The target was a DUF370 domain-containing protein from a Candidatus Aminicenantes bacterium, possibly a single domain of it.

Target sequence: MDTVNIGYNNSVMLERIVAVINAEGNAARKLRTAAYSKYKLVEATKGKKTRSMIVMDSGHLVLSILTCETLNERIKRADEIIQVVEPEKVTVNINGINHEI

Starting 82-residue minibinder: EEEIVTVYRKKVTKESMENIRDIFGEVLEENPDDEDVKRFVAGTLYGMIMAATGYSGEYEFDYDDIDYDEIAEEIEEYYEEQ

Co-folded model of the target and the binder:
């Protein structure tokens, strides 16, 4: 059973990860608030800055101090170890979100 | 540099879609005019559908009329046909 370390000896099961989302911005904050109100927010940050959010197939939002880049790299490495059936990663460009750079 | 929701191909079921709907639905209801929120929701759902079906074409969302139950039923029907 493969897990992905998300910081501070916390891990999530690779097969339960639906999405990795950047923690920056107003929409991300509102998503955290919604998850909190539904008792589905998991804070694995020890009070440090949240850099990424992991959407689990249970509907939980797991907060991490790791960047999306770091998490995506770790997930990729975990997939390569399994090698029975490669998970397919889909990247979706969200129009308008990247105009502020 | 685009901000990207990275969606992983997993076993997507009606139950998992309902779980995501519970969170994303509230965010959308509380922020019906927030374009970033609408795009976050649509981007995640679009990614889940593409991952579940293996479909590489464009999927059009009506950002003002998202039907989570219909999407979940389409995904469930896809897996039942496998």
């Amino acid at each position: 059973m493969d897990t992905v370390n998300i910081g501070y000896n916390n891990s999530v099961m690779l097969e339960r990860i639906v999405a990795v989302i950047n923690a920056e911005g107003n929409a991300a904050r509102k998503l955290r608030t919604a998850a909190y109100s539904k008792y589905k927010l998991v804070e694995a940050t020890k009070g440090k800055k949240t850099r990424s959010m992991i959407v689990m197939d249970s509907g939980h939002l797991v907060l991490s101090i790791l960047t999306c880049e770091t998490l995506n790299e770790r997930i990729k490495r975990a997939d390569e170890i399994i090698q029975v059936v490669e998970p397919e990663k889909v990247t979706v460009n969200i129009n308008g979100i990247n105009h502020e750079i | 540099e685009e901000e990207i929701v990275t969606v992983y191909r997993k076993k997507v079921t009606k139950e998992s879609m309902e779980n995501i709907r519970d969170i994303f639905g509230e965010v959308l209801e509380e922020n019906p005019d927030d374009e970033d929120v609408k795009r976050f929701v649509a981007g995640t759902l679009y990614g889940m559908i593409m991952a579940a079906t293996g479909y590489s074409g464009e999927y059009e969302f009506d950002y003002d009329d998202i039907d989570y139950d219909e999407i979940a039923e389409e995904i469930e029907e896809y897996y039942e046909e496998q």

The site combined a strand edge with a hydrophobic patch. Binder Thr6 and Tyr8 paired their backbones with target Val20 and Val18, while the binder's first two helices covered target Ile21, Ala27, Leu31 and Val55. Target Lys30, Lys38 and Asp57 formed a charged rim.

All structures and effects here came from computational prediction and assessment of the interface, without experimental measurement. Each mutant was built from, and compared with, the best binder so far, called the working design.

Asp36→Gly, in the binder's second helix, strengthened predicted binding and was kept. Both residues only grazed target Ala27, so local contacts did not explain the gain, although the binder shifted on the target.

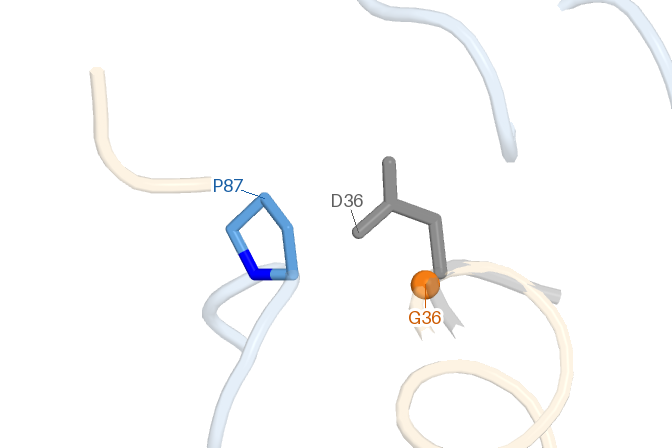
Asp36→Gly near target Pro87, with the old side chain in gray, the new residue in orange and target residues in blue. Each close-up shows one of several predicted models, with close polar atoms joined by dashes; only those that persist from model to model count as bonds in the text.

Met50→Lys was predicted to be tolerated, and the working design stayed as it was. This second-helix methionine had rested against target Val92, whereas lysine found no lasting partner in the altered pose. That hydrophobic contact appeared dispensable.

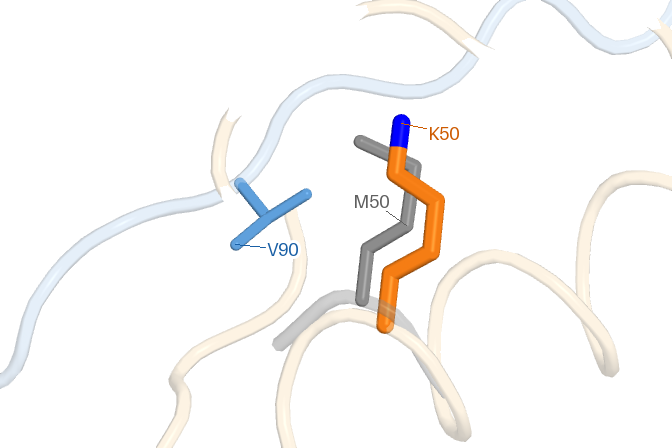
Met50→Lys, shown with target Val90.

With Arg39→Tyr, predicted binding was weaker, and the mutant was dropped. Arginine, also in the second helix, had made no persistent contact, and tyrosine only brushed target Ile94 as the binder moved. A rigid aromatic ring may have been awkward to accommodate here.

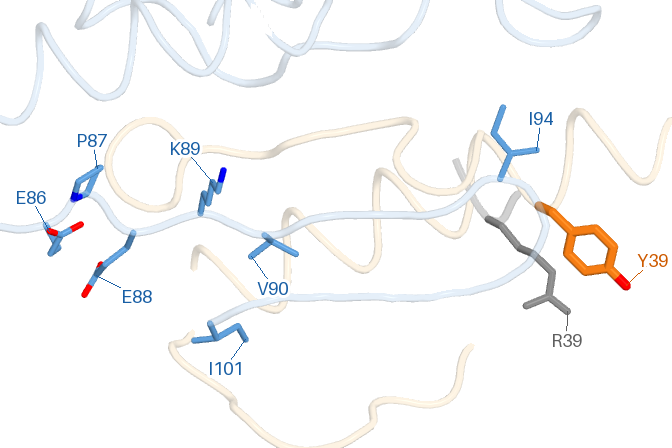
Arg39→Tyr beside target Glu86 to Val90, Ile94 and Ile101.

Glu35→Asp was predicted to be damaging and was set aside. The pose changed, but neither residue engaged the target. Aspartate keeps the charge while favoring helices less than glutamate, so the cost may have arisen within the binder's second helix.

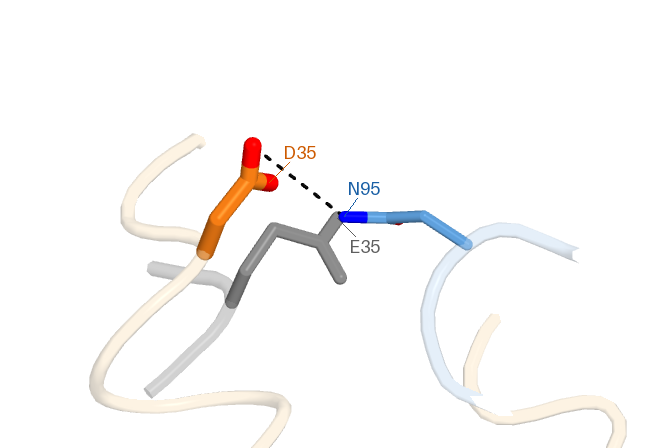
Glu35→Asp, shown with target Asn95.

The combination Glu2→Leu + Ala42→His + Gly43→Ser weakened predicted binding and was discarded. Binder position 2, in the N-terminal loop, and position 42, in the second helix, lacked stable contacts before and after. Ser43 gained a glancing touch on target Ile94 in a shifted pose. No single mutation could be blamed.

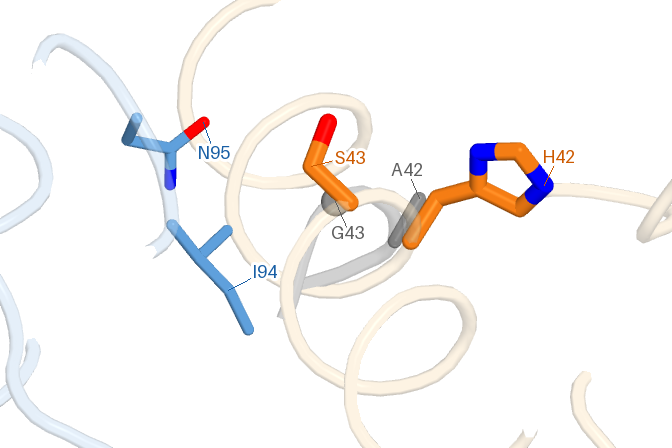
Gly43→Ser and Ala42→His near target Ile94 and Asn95.

Glu26→Lys left predicted binding about the same and was not adopted. Either side chain lay against target Ala34 and Lys38 from the first helix, though the pose moved and binder Ile23 lost its contact with target Lys38. Tolerance of a charge reversal suggested that the aliphatic part of the side chain mattered more here than its charged tip.

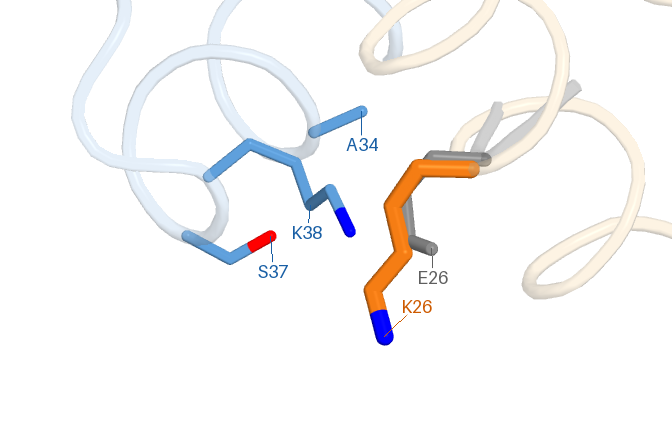
Glu26→Lys alongside target Ala34, Ser37 and Lys38.

Arg39→Gln was predicted to be tolerated, and arginine remained. The binder repositioned, but glutamine, like arginine, held no lasting contact with the target. Positive charge therefore seemed unnecessary at this position.

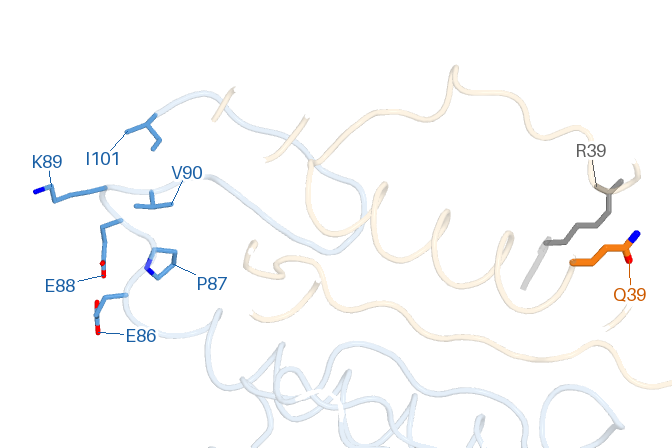
Arg39→Gln with target Glu86 to Val90 and Ile101.

Predicted binding hardly changed with Glu2→Ser, which was not carried forward. Neither residue settled against the target despite a change in pose, consistent with a loosely engaged N-terminus at this stage.

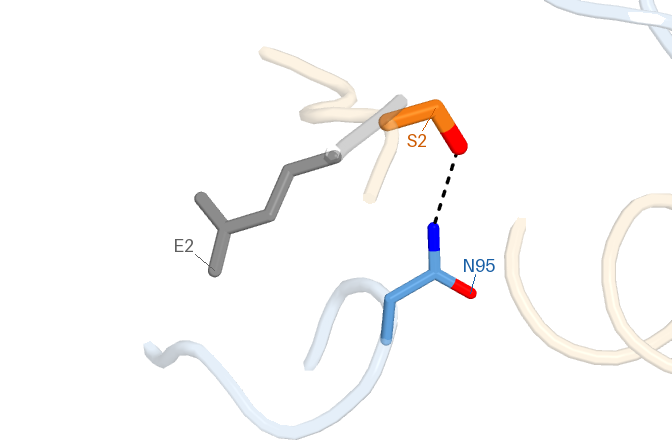
Glu2→Ser, shown with target Asn95.

Ser16→Gln, in the first helix, was predicted to be advantageous and entered the working design. Serine had touched target Asp57 and hydrogen-bonded to its backbone; glutamine kept the packing without that bond. As the pose adjusted, binder Lys10 met target Arg16, binder Asp22 formed a salt bridge with target Lys38, and binder Phe24 reached target Val55. The benefit may have come from this wider reseating around a longer polar side chain.

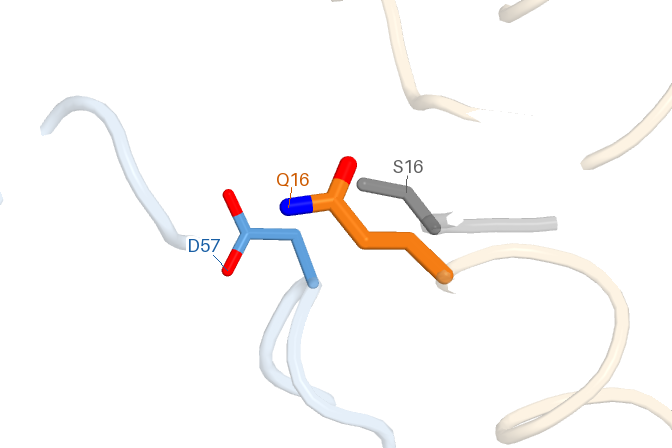
Ser16→Gln next to target Asp57.

Val7→Ala gave weaker predicted binding, so valine stayed. From the binder's first strand, valine had packed against target Ile82, while alanine merely skimmed target Val18 and Ala19. In the shifted pose, binder Tyr8 lost its hydrogen bond to target Asn72 and binder Lys10 left target Val18, although binder Phe40 gained contact with target Leu31. Valine's branched side chain favors strands and probably helped seat this segment.

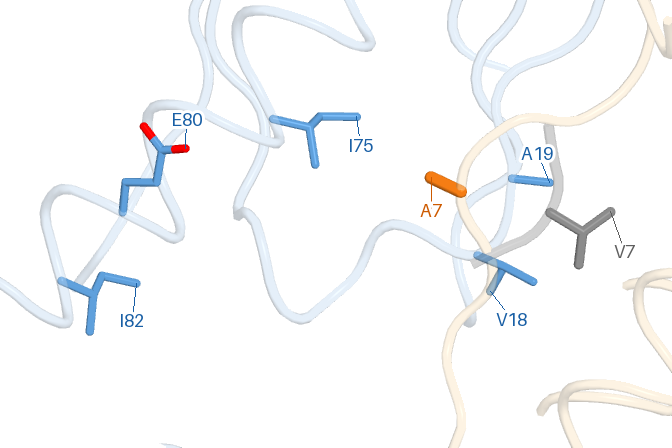
Val7→Ala among target Val18, Ala19, Ile75, Glu80 and Ile82.

Arg39→Ala made little difference to predicted binding and was not retained. Arginine's light touch on target Pro87 gave way to an equally light one on target Ile94. The pose shifted, bringing binder Thr6 against target Lys89 and pairing the backbones of binder Val7 and Arg9 with target Val90 and Glu88, without net benefit. With alanine and glutamine both accepted, the tyrosine penalty seemed unlikely to reflect the loss of arginine.

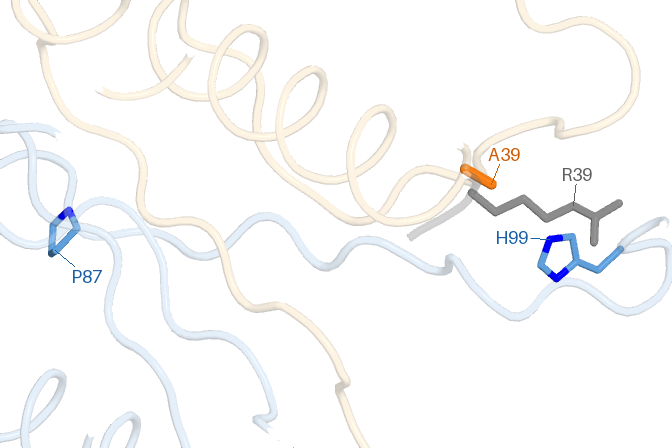
Arg39→Ala near target Pro87 and His99.

Phe24→Tyr was predicted to be severely damaging and was rejected. Phenylalanine had reached from the first helix to target Ile21, Leu31 and Val55; tyrosine kept only Leu31. Its hydroxyl was probably costly to bury among side chains that offered no hydrogen-bonding partner. A new salt bridge between binder Arg9 and target Glu88 in the displaced pose did not compensate.

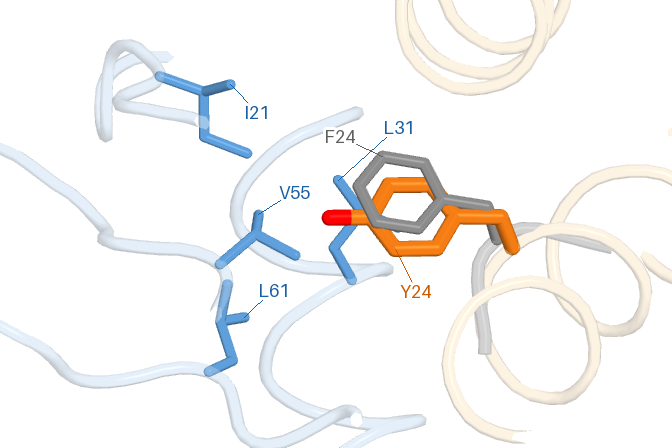
Phe24→Tyr among target Ile21, Leu31, Val55 and Leu61.

Together, Glu3→Ile + Gly36→Asp + Phe40→Leu made predicted binding stronger, and this mutant became the working design, undoing the earlier glycine substitution. Leu40, in the second helix, kept phenylalanine's contacts with target Ile21 and Ala27 and added Leu31, perhaps fitting the patch more closely. Binder position 3 exchanged a faint contact with target Gln83 for faint ones with Asn22, Ala27, Glu86 and Pro87. Restored Asp36 grazed target Ala27, where glycine by then had no stable contact.

The pose also changed, placing binder Glu1 against target Gly25 and Asn26, with a hydrogen bond to the latter's backbone. Binder Lys10 and Ile23 parted from target Arg16 and Ala34, respectively, and binder Glu26 lost its salt bridge to target Lys38. The gain could not be assigned to any one mutation.

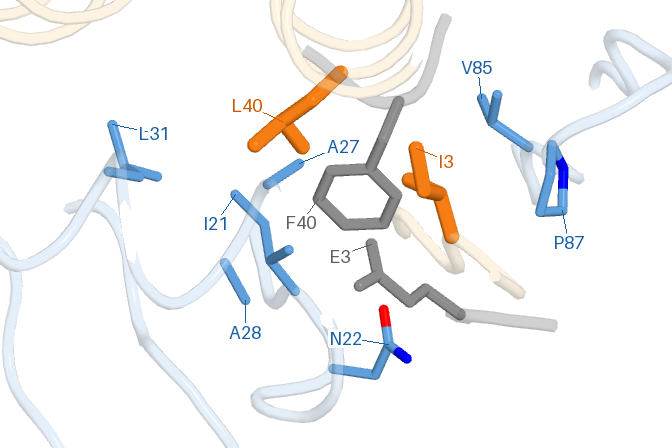
Phe40→Leu and Glu3→Ile with target Ile21, Asn22, Ala27, Leu31 and Pro87.

Glu2→Lys was predicted to be tolerated, and glutamate stayed. Packing against target Pro87 disappeared, but the binder's backbone hydrogen bond to target Asn22 survived, as might be expected of a bond that needs no particular side chain.

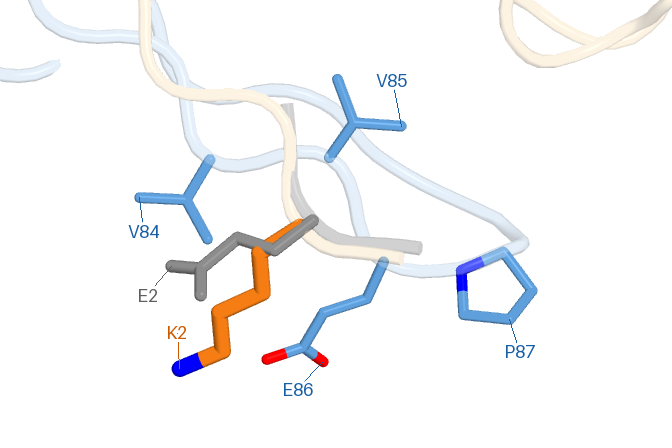
Glu2→Lys beside target Val84 to Pro87.

For Gly43→Tyr, predicted binding was essentially unchanged, and the mutation was left out. Neither residue made a persistent target contact, so the large ring apparently found room without adding to the interface.

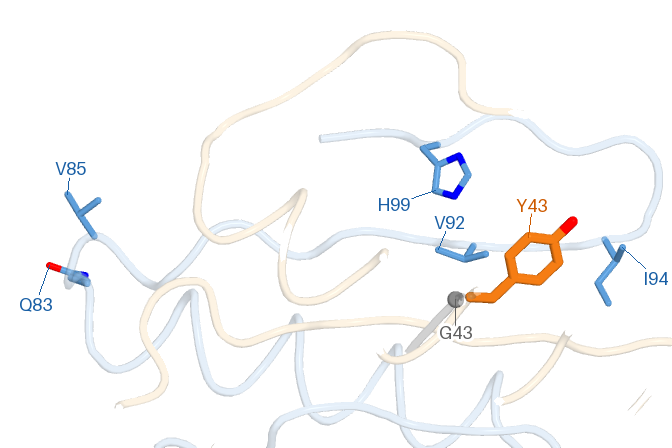
Gly43→Tyr with target Gln83, Val85, Val92, Ile94 and His99.

Tyr8→His was predicted to be neutral and was not taken up. Histidine preserved the backbone pairing with target Val18, the hydrogen bond to Asn72 and the packing with Ile75. It lost target Ile17, Val20 and Ile81 but settled against Asn72. A smaller polar ring seemed sufficient while those hydrogen bonds held.

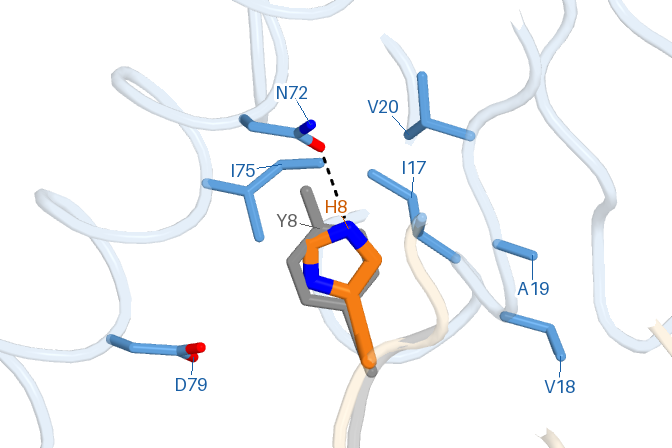
Tyr8→His near target Ile17, Val18, Val20, Asn72 and Ile75.

Glu60→Lys, in a binder loop, produced stronger predicted binding and was kept. Glutamate had no regular partner, whereas lysine lay against target Ile101, plausibly through its long hydrocarbon stem. The gain came even though binder Tyr8 lost contact with target Val20 and binder Asp34 lost its hydrogen bond to target Asn26.

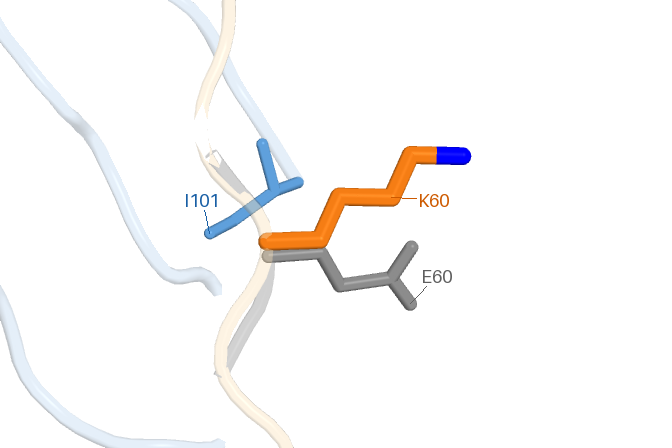
Glu60→Lys next to target Ile101.

The best design overall carried Glu3→Ile + Ser16→Gln + Phe40→Leu + Glu60→Lys. Its predicted binding was much stronger than that of the starting binder, and its interface was modelled with confidence.

Final sequence: EEIIVTVYRKKVTKEQMENIRDIFGEVLEENPDDEDVKRLVAGTLYGMIMAATGYSGEYKFDYDDIDYDEIAEEIEEYYEEQ

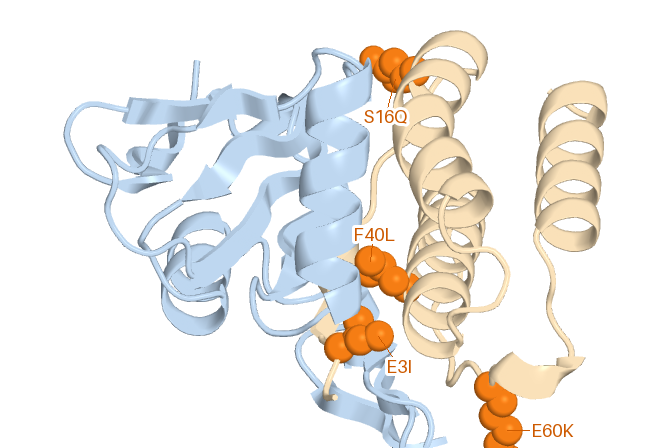
The whole final complex, with the target in pale blue, the binder in pale orange and side chains that differ from the start as orange spheres.

The predictions favored a binder whose first strand paired with the target on both sides: binder Ile4, Thr6 and Tyr8 with target Asn22, Val20 and Val18, and binder Val5 and Val7 with target Val84 and Ile82. The flanking binder residues Ile3 and Arg9 extended this pairing to target Glu86 and Glu80. Along the strand, the preferred side chains were a branched hydrophobe at position 7 and a hydrogen-bonding ring, tyrosine or histidine, at position 8.

Over target Ile21, Ala27, Leu31 and Val55, the models favored nonpolar binder residues: Ile20, Ile23, Val27 and especially Phe24, along with Leu40, which was tested only in combination. At the edges, they preferred glutamine at binder position 16 beside target Asp57 and lysine at 60 against target Ile101, while binder positions 2, 26, 39 and 50 accepted changes of charge. The binder changes they argued against were alanine at 7, aspartate at 35, tyrosine at 39, the combination of Leu2, His42 and Ser43, and above all a hydroxyl on the ring at 24.